Interviewer: This site offers an exposed aromatic ring and small hydrophobic side chains among charged and polar neighbours. How does a binder cover the greasy parts while accommodating the charges? The target is an ANTAR domain-containing protein from Mycobacteriaceae, and the binder is a nanobody, numbered sequentially along its chain.

Target sequence: MTALEDHGVRQYAEGVLVGLKRCTLDAASDEIARSSQRHHLDSQRVAQALVRLAQDIDPEADSNATAVARFEWGALLAGRH

Starting nanobody: QVQLQESGGGLVQAGGSLRLSCAGSGRLSSSLIIAWFRQAPGKEREFVSSINLGNGVAVYRDSVKGRFTIARDNAANAVYLQMNSLKPEDTAVYYCAARDTETMSYYWGQGTQVTVSS

Predicted starting complex, target first:
Amino acid sequence: MTALEDHGVRQYAEGVLVGLKRCTLDAASDEIARSSQRHHLDSQRVAQALVRLAQDIDPEADSNATAVARFEWGALLAGRH
Amino acid sequence: QVQLQESGGGLVQAGGSLRLSCAGSGRLSSSLIIAWFRQAPGKEREFVSSINLGNGVAVYRDSVKGRFTIARDNAANAVYLQMNSLKPEDTAVYYCAARDTETMSYYWGQGTQVTVSS
Repeated sequence: MTALEDHGVRQYAEGVLVGLKRCTLDAASDEIARSSQRHHLDSQRVAQALVRLAQDIDPEADSNATAVARFEWGALLAGRH
Repeated sequence: QVQLQESGGGLVQAGGSLRLSCAGSGRLSSSLIIAWFRQAPGKEREFVSSINLGNGVAVYRDSVKGRFTIARDNAANAVYLQMNSLKPEDTAVYYCAARDTETMSYYWGQGTQVTVSS
């Protein structure tokens, strides 16, 4: 599956936010972009961390992006568990 | 609405200690997560530590565990970051940030410089 690894992960992250927040795809895309800009991190890395956290998968790489995603969305995700 | 102001940065020799403070202009409510990030020139901004003001749980980046401590100072309406055993690699601008988990609001400080000389 290529979506999580390279090219589709941003779209999956947008879908996660739409599902959690009932927002538009454009609003989800903007939220990911703004989070990336605030933390000076690549948006692909931020998106991947969000998707992994939403699946409750222990991230084994990129501890900084994971910490950023927990800061940004950890409370929102915890409300779904 | 909360505005954040960092203080306590400065120049220190390796092995030394500094205490950073993140003070709120209004009361720091229990709905906040307060985090410290840092950025050195030419490097990405990186997470250092956070504390959830609702439950008191602290999180640390592995490279600072055992050397840095984050805690709330209720009397001062602030969160502090105690940094011990400082290394030149800790040199960076340190930023305080808050995420309000109820309002989804986001607040970001101006930064304070920490310089650790060898």

Designer: All structures and effects here are a model's predictions, plausible but unverified by measurement. At the start, the binder's I33 and A35 in CDR1, F37 in the framework, and A97, R99 and Y106 in CDR3 gather around the target's helical F71. Binder R99 also forms a salt bridge with target E72, while other framework residues meet target H39 and N64. This design is the current lead until a variant beats it.

Interviewer: How does A35T with R99S and Y106S compare with it in predicted affinity?

Designer: It falls far short, with no reliable binding arrangement. All three original residues touch target F71, and serine cannot reproduce R99's salt bridge or Y106's aromatic surface. The blame cannot be divided among them.

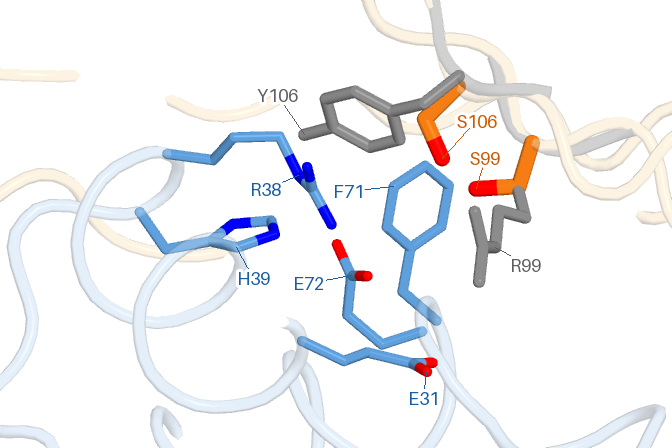
R99S and Y106S laid onto the earlier pose near target R38, H39, F71 and E72, with old side chains gray, new ones orange and target residues blue. Throughout, dashed lines are the polar contacts of just the one model drawn; the text goes by what most predictions agree on, which may be fewer bonds.

Interviewer: Tell me whether A97N with R99S raises, lowers or preserves predicted binding.

Designer: It lowers it sharply, leaving the pose uncertain. Asparagine puts a polar amide where a methyl group meets target F71, and serine again removes the charge paired with target E72. Either could be costly.

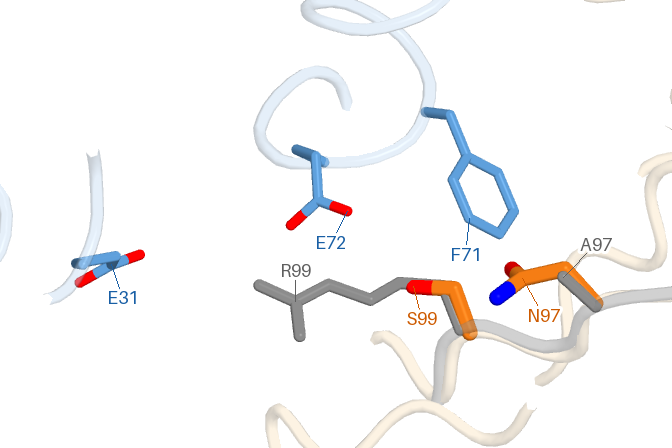
A97N and R99S laid onto the earlier pose near target F71 and E72.

Interviewer: Could A97Q alone give a tighter hold?

Designer: No, a much looser one is predicted, with no settled pose. This isolates position 97, and suggests that the space against target F71 suits alanine better than a long, polar side chain.

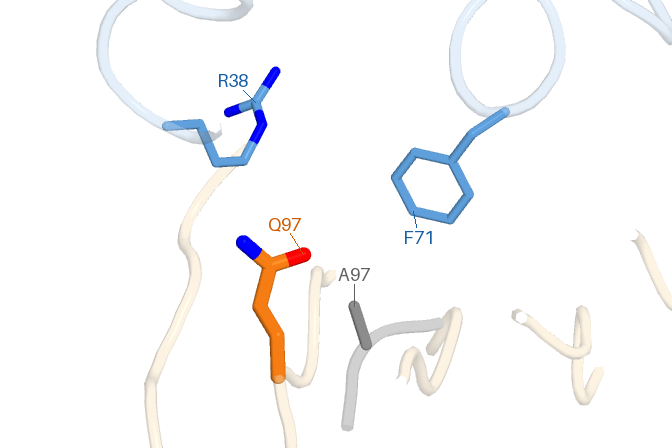
A97Q with target R38 and F71.

Interviewer: Would A35Y, A97I and T101Q together tighten or loosen the grip?

Designer: Loosen it greatly, in the model, which cannot place the binder dependably. Both alanines beside target F71 become bulky, so crowding is plausible, though the substitution at CDR3 position 101, against target A75, may contribute.

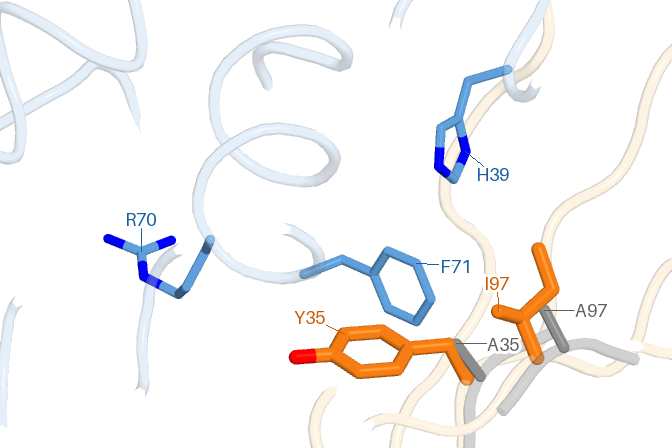
A35Y and A97I with target H39, R70 and F71.

Interviewer: How does A35L by itself compare with the current lead?

Designer: Its predicted binding is far weaker, and its placement is unclear. Leucine is chemically a reasonable partner for target F71, so I infer that it needs more room than alanine's spot provides.

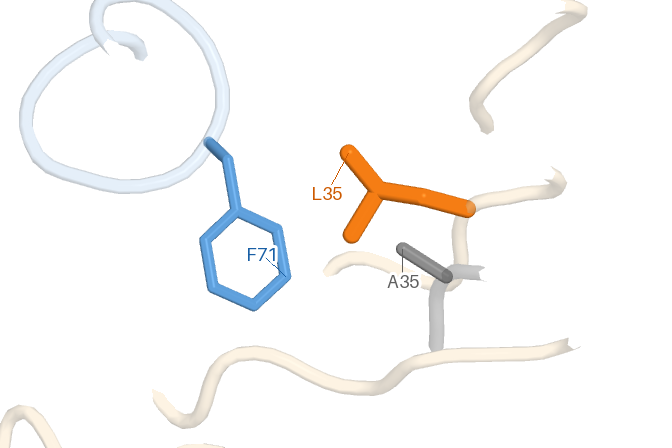
A35L beside target F71.

Interviewer: Does A35S raise, lower or preserve binding?

Designer: It lowers predicted binding steeply, again without a convincing pose. Serine adds only a hydroxyl, which may be buried near target F71 without a hydrogen-bond partner. Position 35 seems to need both small size and nonpolar character.

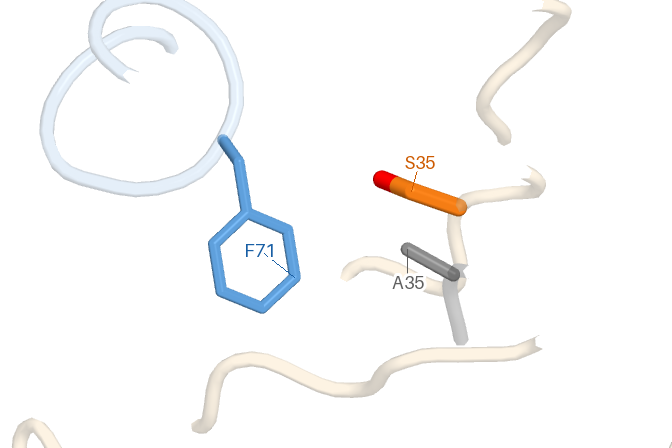
A35S beside target F71.

Interviewer: Could R99H with Y106D strengthen the hold?

Designer: No, the modelled hold is much looser and the pose unresolved. Histidine is shorter than arginine and usually neutral, making it a poor salt-bridge partner for target E72. Aspartate replaces a ring touching target R38, F71 and E72 with a charge that E72 could repel. Their effects are not separated.

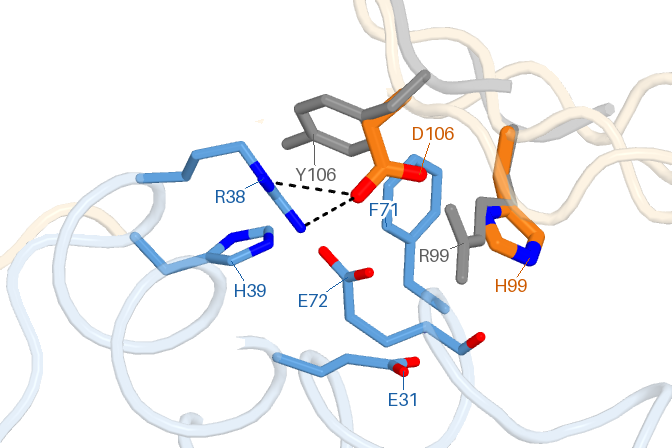
R99H and Y106D with target R38, H39, F71 and E72.

Interviewer: Would I33L with M104F tighten or loosen it?

Designer: Tighten it, by prediction, so this becomes the current lead. Leucine keeps isoleucine's contact with target F71. In CDR3, M104 has no consistent partner, whereas phenylalanine rests against target L76. The added hydrophobic contact is a plausible explanation, though neither substitution appears alone.

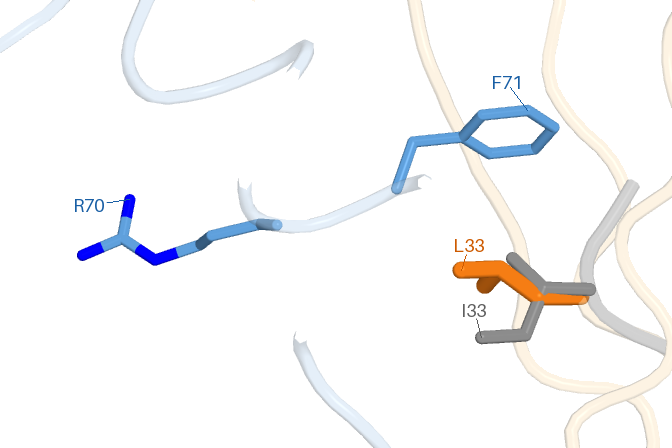
I33L with target R70 and F71.

Interviewer: How does A98M compare with this new lead?

Designer: It falls short in predicted affinity. Alanine and methionine at this CDR3 position both only graze target F71, so the longer chain gains nothing evident. Binder R99 moves away from the similarly charged target R38, which hardly explains a loss.

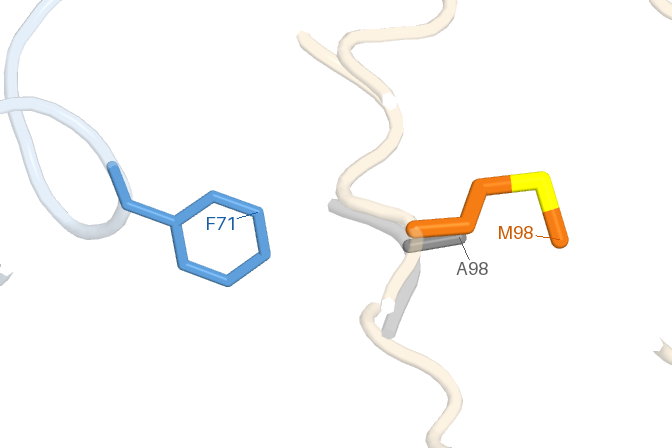
A98M near target F71.

Interviewer: Do A97G, R99M and F104I together raise, lower or preserve binding?

Designer: They lower it greatly in the model, and no trustworthy pose emerges. Glycine removes the methyl against target F71, methionine cannot pair electrostatically with target E72, and isoleucine replaces the ring on target L76. Any of these could matter.

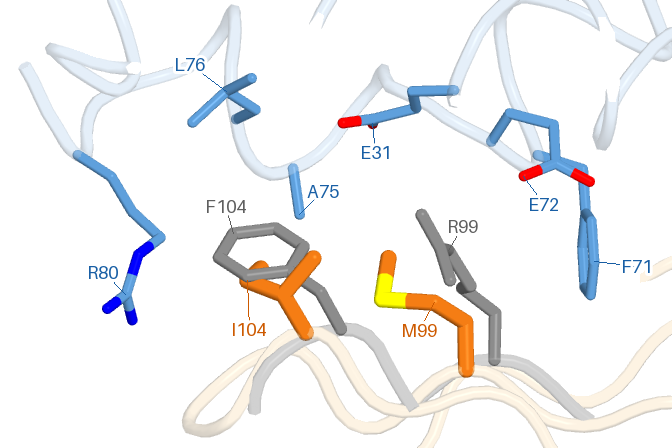
R99M and F104I with target F71, E72, A75 and L76.

Interviewer: Could L33Y, T101R and F104Y give a tighter hold?

Designer: No, a looser one is expected. Y33 only brushes target F71, where leucine makes firmer contact. R101 still meets target A75, Y104 touches both A75 and L76, and the binder's framework Q39 gains contact with target H40. Poorer fit at F71 might outweigh those additions, but that is not isolated.

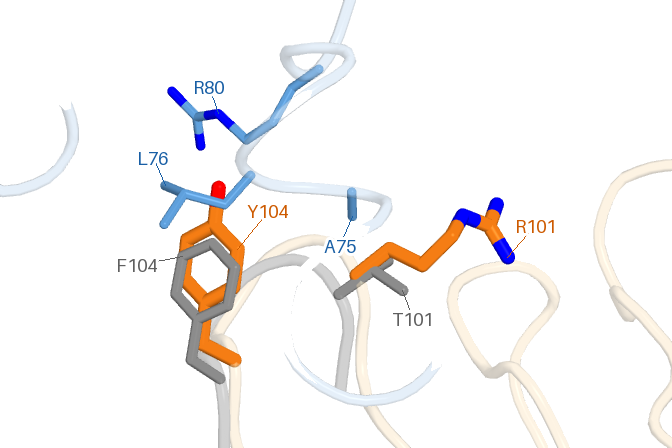
F104Y and T101R with target A75, L76 and R80.

Interviewer: Would R99K, T101D and S105K tighten or loosen the grip?

Designer: They are predicted to tighten it, and all three carry forward into the current lead. K99 stays against target F71 and hydrogen-bonds to the backbone of F71 and E72, without arginine's salt bridge or its closeness to target R38. D101 scarcely reaches target A75, and position 105 has no lasting contact before or after. Binder F47 joins target F71 and binder Y106 gains a hydrogen bond to E72, while A97 and F104 lose their contacts. Lysine's positive tip suits backbone carbonyls, but the credit belongs to the set.

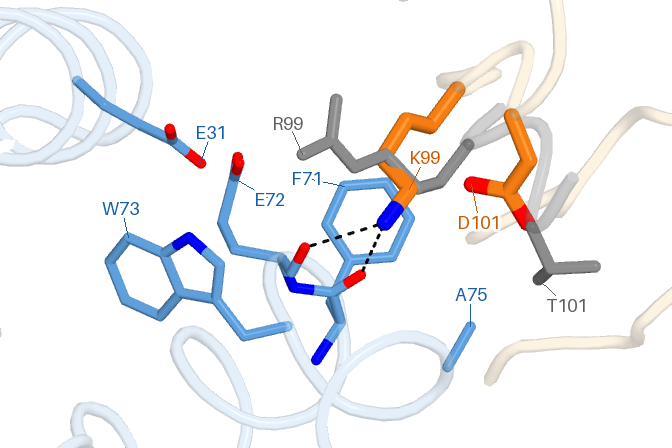
R99K and T101D with target F71, E72, W73 and A75.

Interviewer: How does A35L compare in this background?

Designer: It is predicted to fall far short here too, with no dependable placement. The altered CDR3 apparently makes no extra room beside target F71.

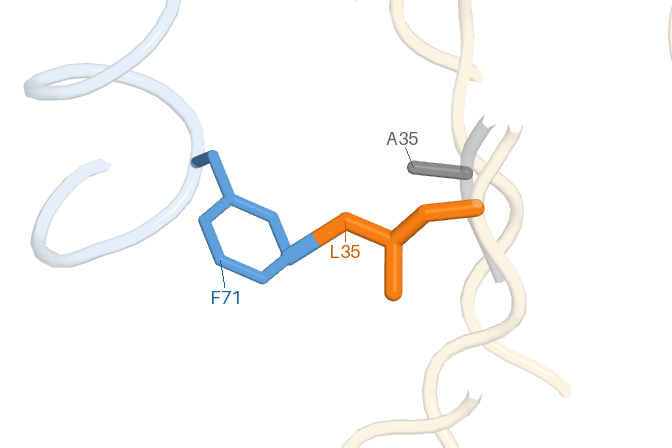
A35L next to target F71.

Interviewer: Do L33M, K99D and Y106H raise, lower or preserve binding?

Designer: They roughly preserve predicted binding, so the current lead stays. M33 has only a glancing contact with target F71. D99 still touches that ring but loses lysine's backbone hydrogen bonds. H106 now bonds to the backbone of target F71 and E72, in place of tyrosine's bonds to R38 and E72, which may compensate. In the framework, binder E44 gains target L41 and binder R45 gains target H39, while F47 leaves target F71 and R61 loses its salt bridge to target D62. A positive charge at 99 is apparently dispensable in this combination.

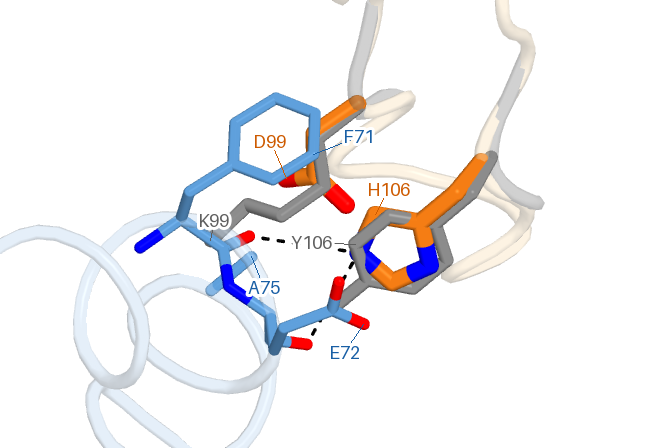
Y106H and K99D near target F71, E72 and A75, with the old binder laid onto the new pose.

Interviewer: Could A35S with Y106W give a tighter hold?

Designer: No, the prediction is far looser, with an uncertain pose. Tryptophan puts a larger ring system among target R38, F71 and E72. However, A35S is already damaging alone in the starting design, so this says little about tryptophan.

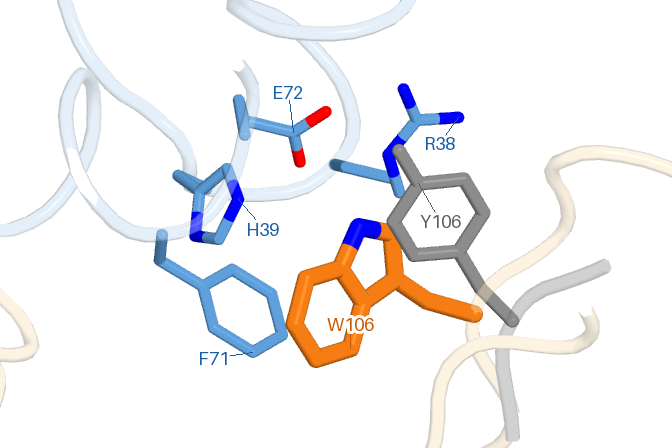
Y106W laid onto the earlier pose near target R38, H39, F71 and E72.

Interviewer: Would L33W with Y106D tighten or loosen the grip?

Designer: Loosen it severely, according to the model, which finds no clear arrangement. Tryptophan may crowd target F71 where leucine fits, and aspartate again brings negative charge near target E72. Both variants containing Y106D fare badly, but each carries another substitution.

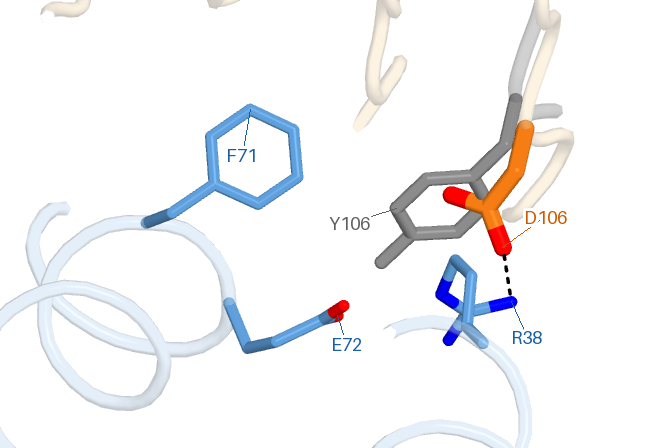
Y106D with target R38, F71 and E72.

Interviewer: How does Y106W alone compare with the current lead?

Designer: It falls far short in predicted affinity, although it keeps a defined pose. Tryptophan touches target R38, H39, F71 and E72 but lacks tyrosine's hydrogen bonds. Binder E44, R45 and S50 gain contacts with target L41, H40 and F71, respectively. The contacts alone do not explain so large a drop, though the bulk may force a poorer fit.

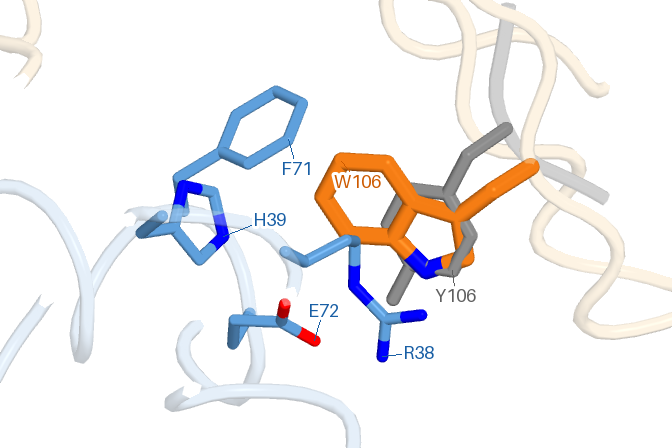
Y106W with target R38, H39, F71 and E72.

Interviewer: Does K99R raise, lower or preserve binding?

Designer: It lowers predicted binding greatly, and the pose becomes unreliable. Arginine keeps the charge, but its broad, flat end may not reproduce lysine's bonds to the backbone of target F71 and E72. Since the starting design accommodates arginine, this preference seems to depend on the surrounding residues.

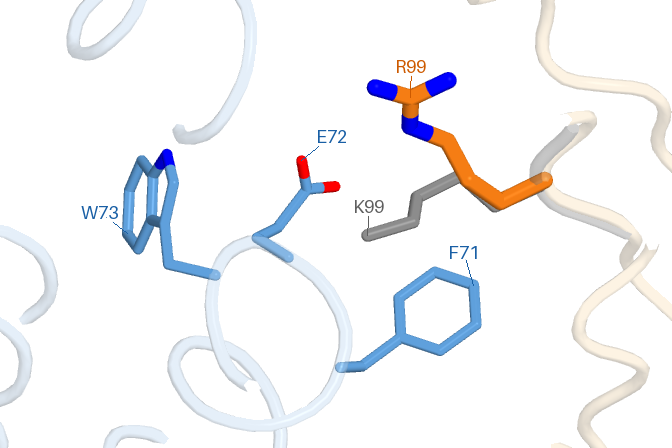
K99R laid onto the earlier pose near target F71, E72 and W73.

Interviewer: Could Y106S give a tighter hold?

Designer: Yes, a tighter hold is predicted, and it becomes the current lead. Serine gives up tyrosine's hydrogen bonds to target R38 and E72 and only skims F71. Binder L33 and F47 also leave that ring, and K99 loses its bond to the F71 backbone. In exchange, binder E44 meets target L41, and binder R45 lies against target H39, bonding backbone to backbone. I infer that a smaller residue lets the framework settle closer, as histidine may also do. The earlier poor variant containing Y106S also carries A35T and R99S, which may have masked any benefit.

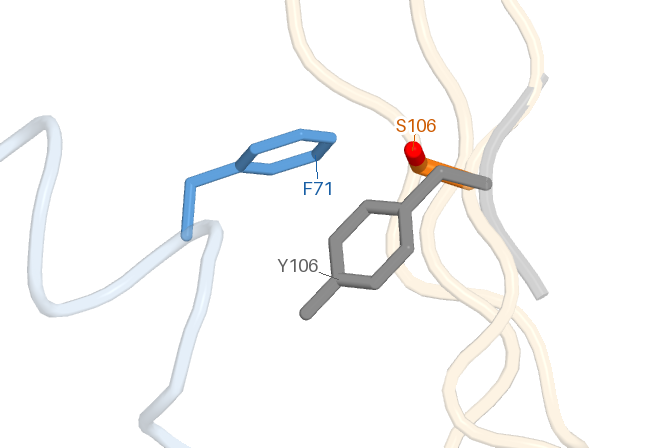
Y106S beside target F71, with the old binder laid onto the new pose.

Interviewer: Which design is best overall?

Designer: That one, carrying I33L, R99K, T101D, M104F, S105K and Y106S. It is predicted to bind far better than the start, with a confidently modelled interface.

Final nanobody: QVQLQESGGGLVQAGGSLRLSCAGSGRLSSSLLIAWFRQAPGKEREFVSSINLGNGVAVYRDSVKGRFTIARDNAANAVYLQMNSLKPEDTAVYYCAAKDDETFKSYWGQGTQVTVSS

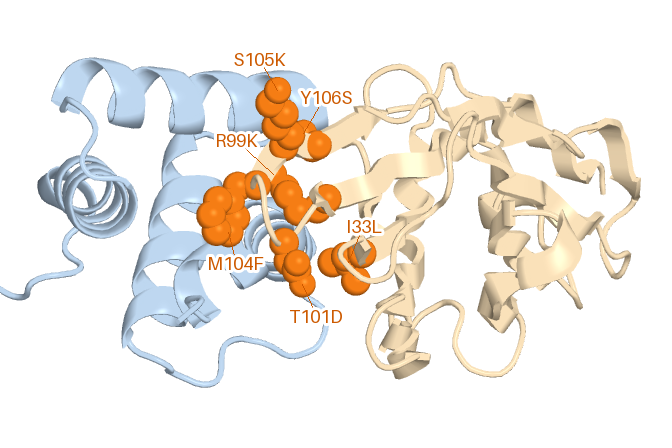
The whole final complex, with the target pale blue, the binder pale orange and side chains that differ from the start as orange spheres.

Interviewer: What does this target want from a binder?

Designer: The predictions favor a close, largely nonpolar surround for target F71, formed in the final design by the binder's A35, F37, A97, K99 and W108. They favor alanine at 35 and 97, and lysine at 99, which here has a salt bridge and a backbone hydrogen bond to target E72. At 106 they favor small, uncharged serine. Phenylalanine at 104 covers target A75 and L76, though its benefit is not separated from that of leucine at 33.

The framework supplies the rest, and those positions are not varied. Binder F37, R45 and W108 meet target H39, binder E44, R45 and F47 hydrogen-bond to target N64, and salt bridges join binder E44 to target R45 and binder R61 to target D62.

The predictions argue against larger or polar residues at 35, glutamine at 97, methionine at 98, tryptophan at 106, and restoring arginine at 99 in the revised loop. Around F71, they appear to favor fit over simply adding contacts.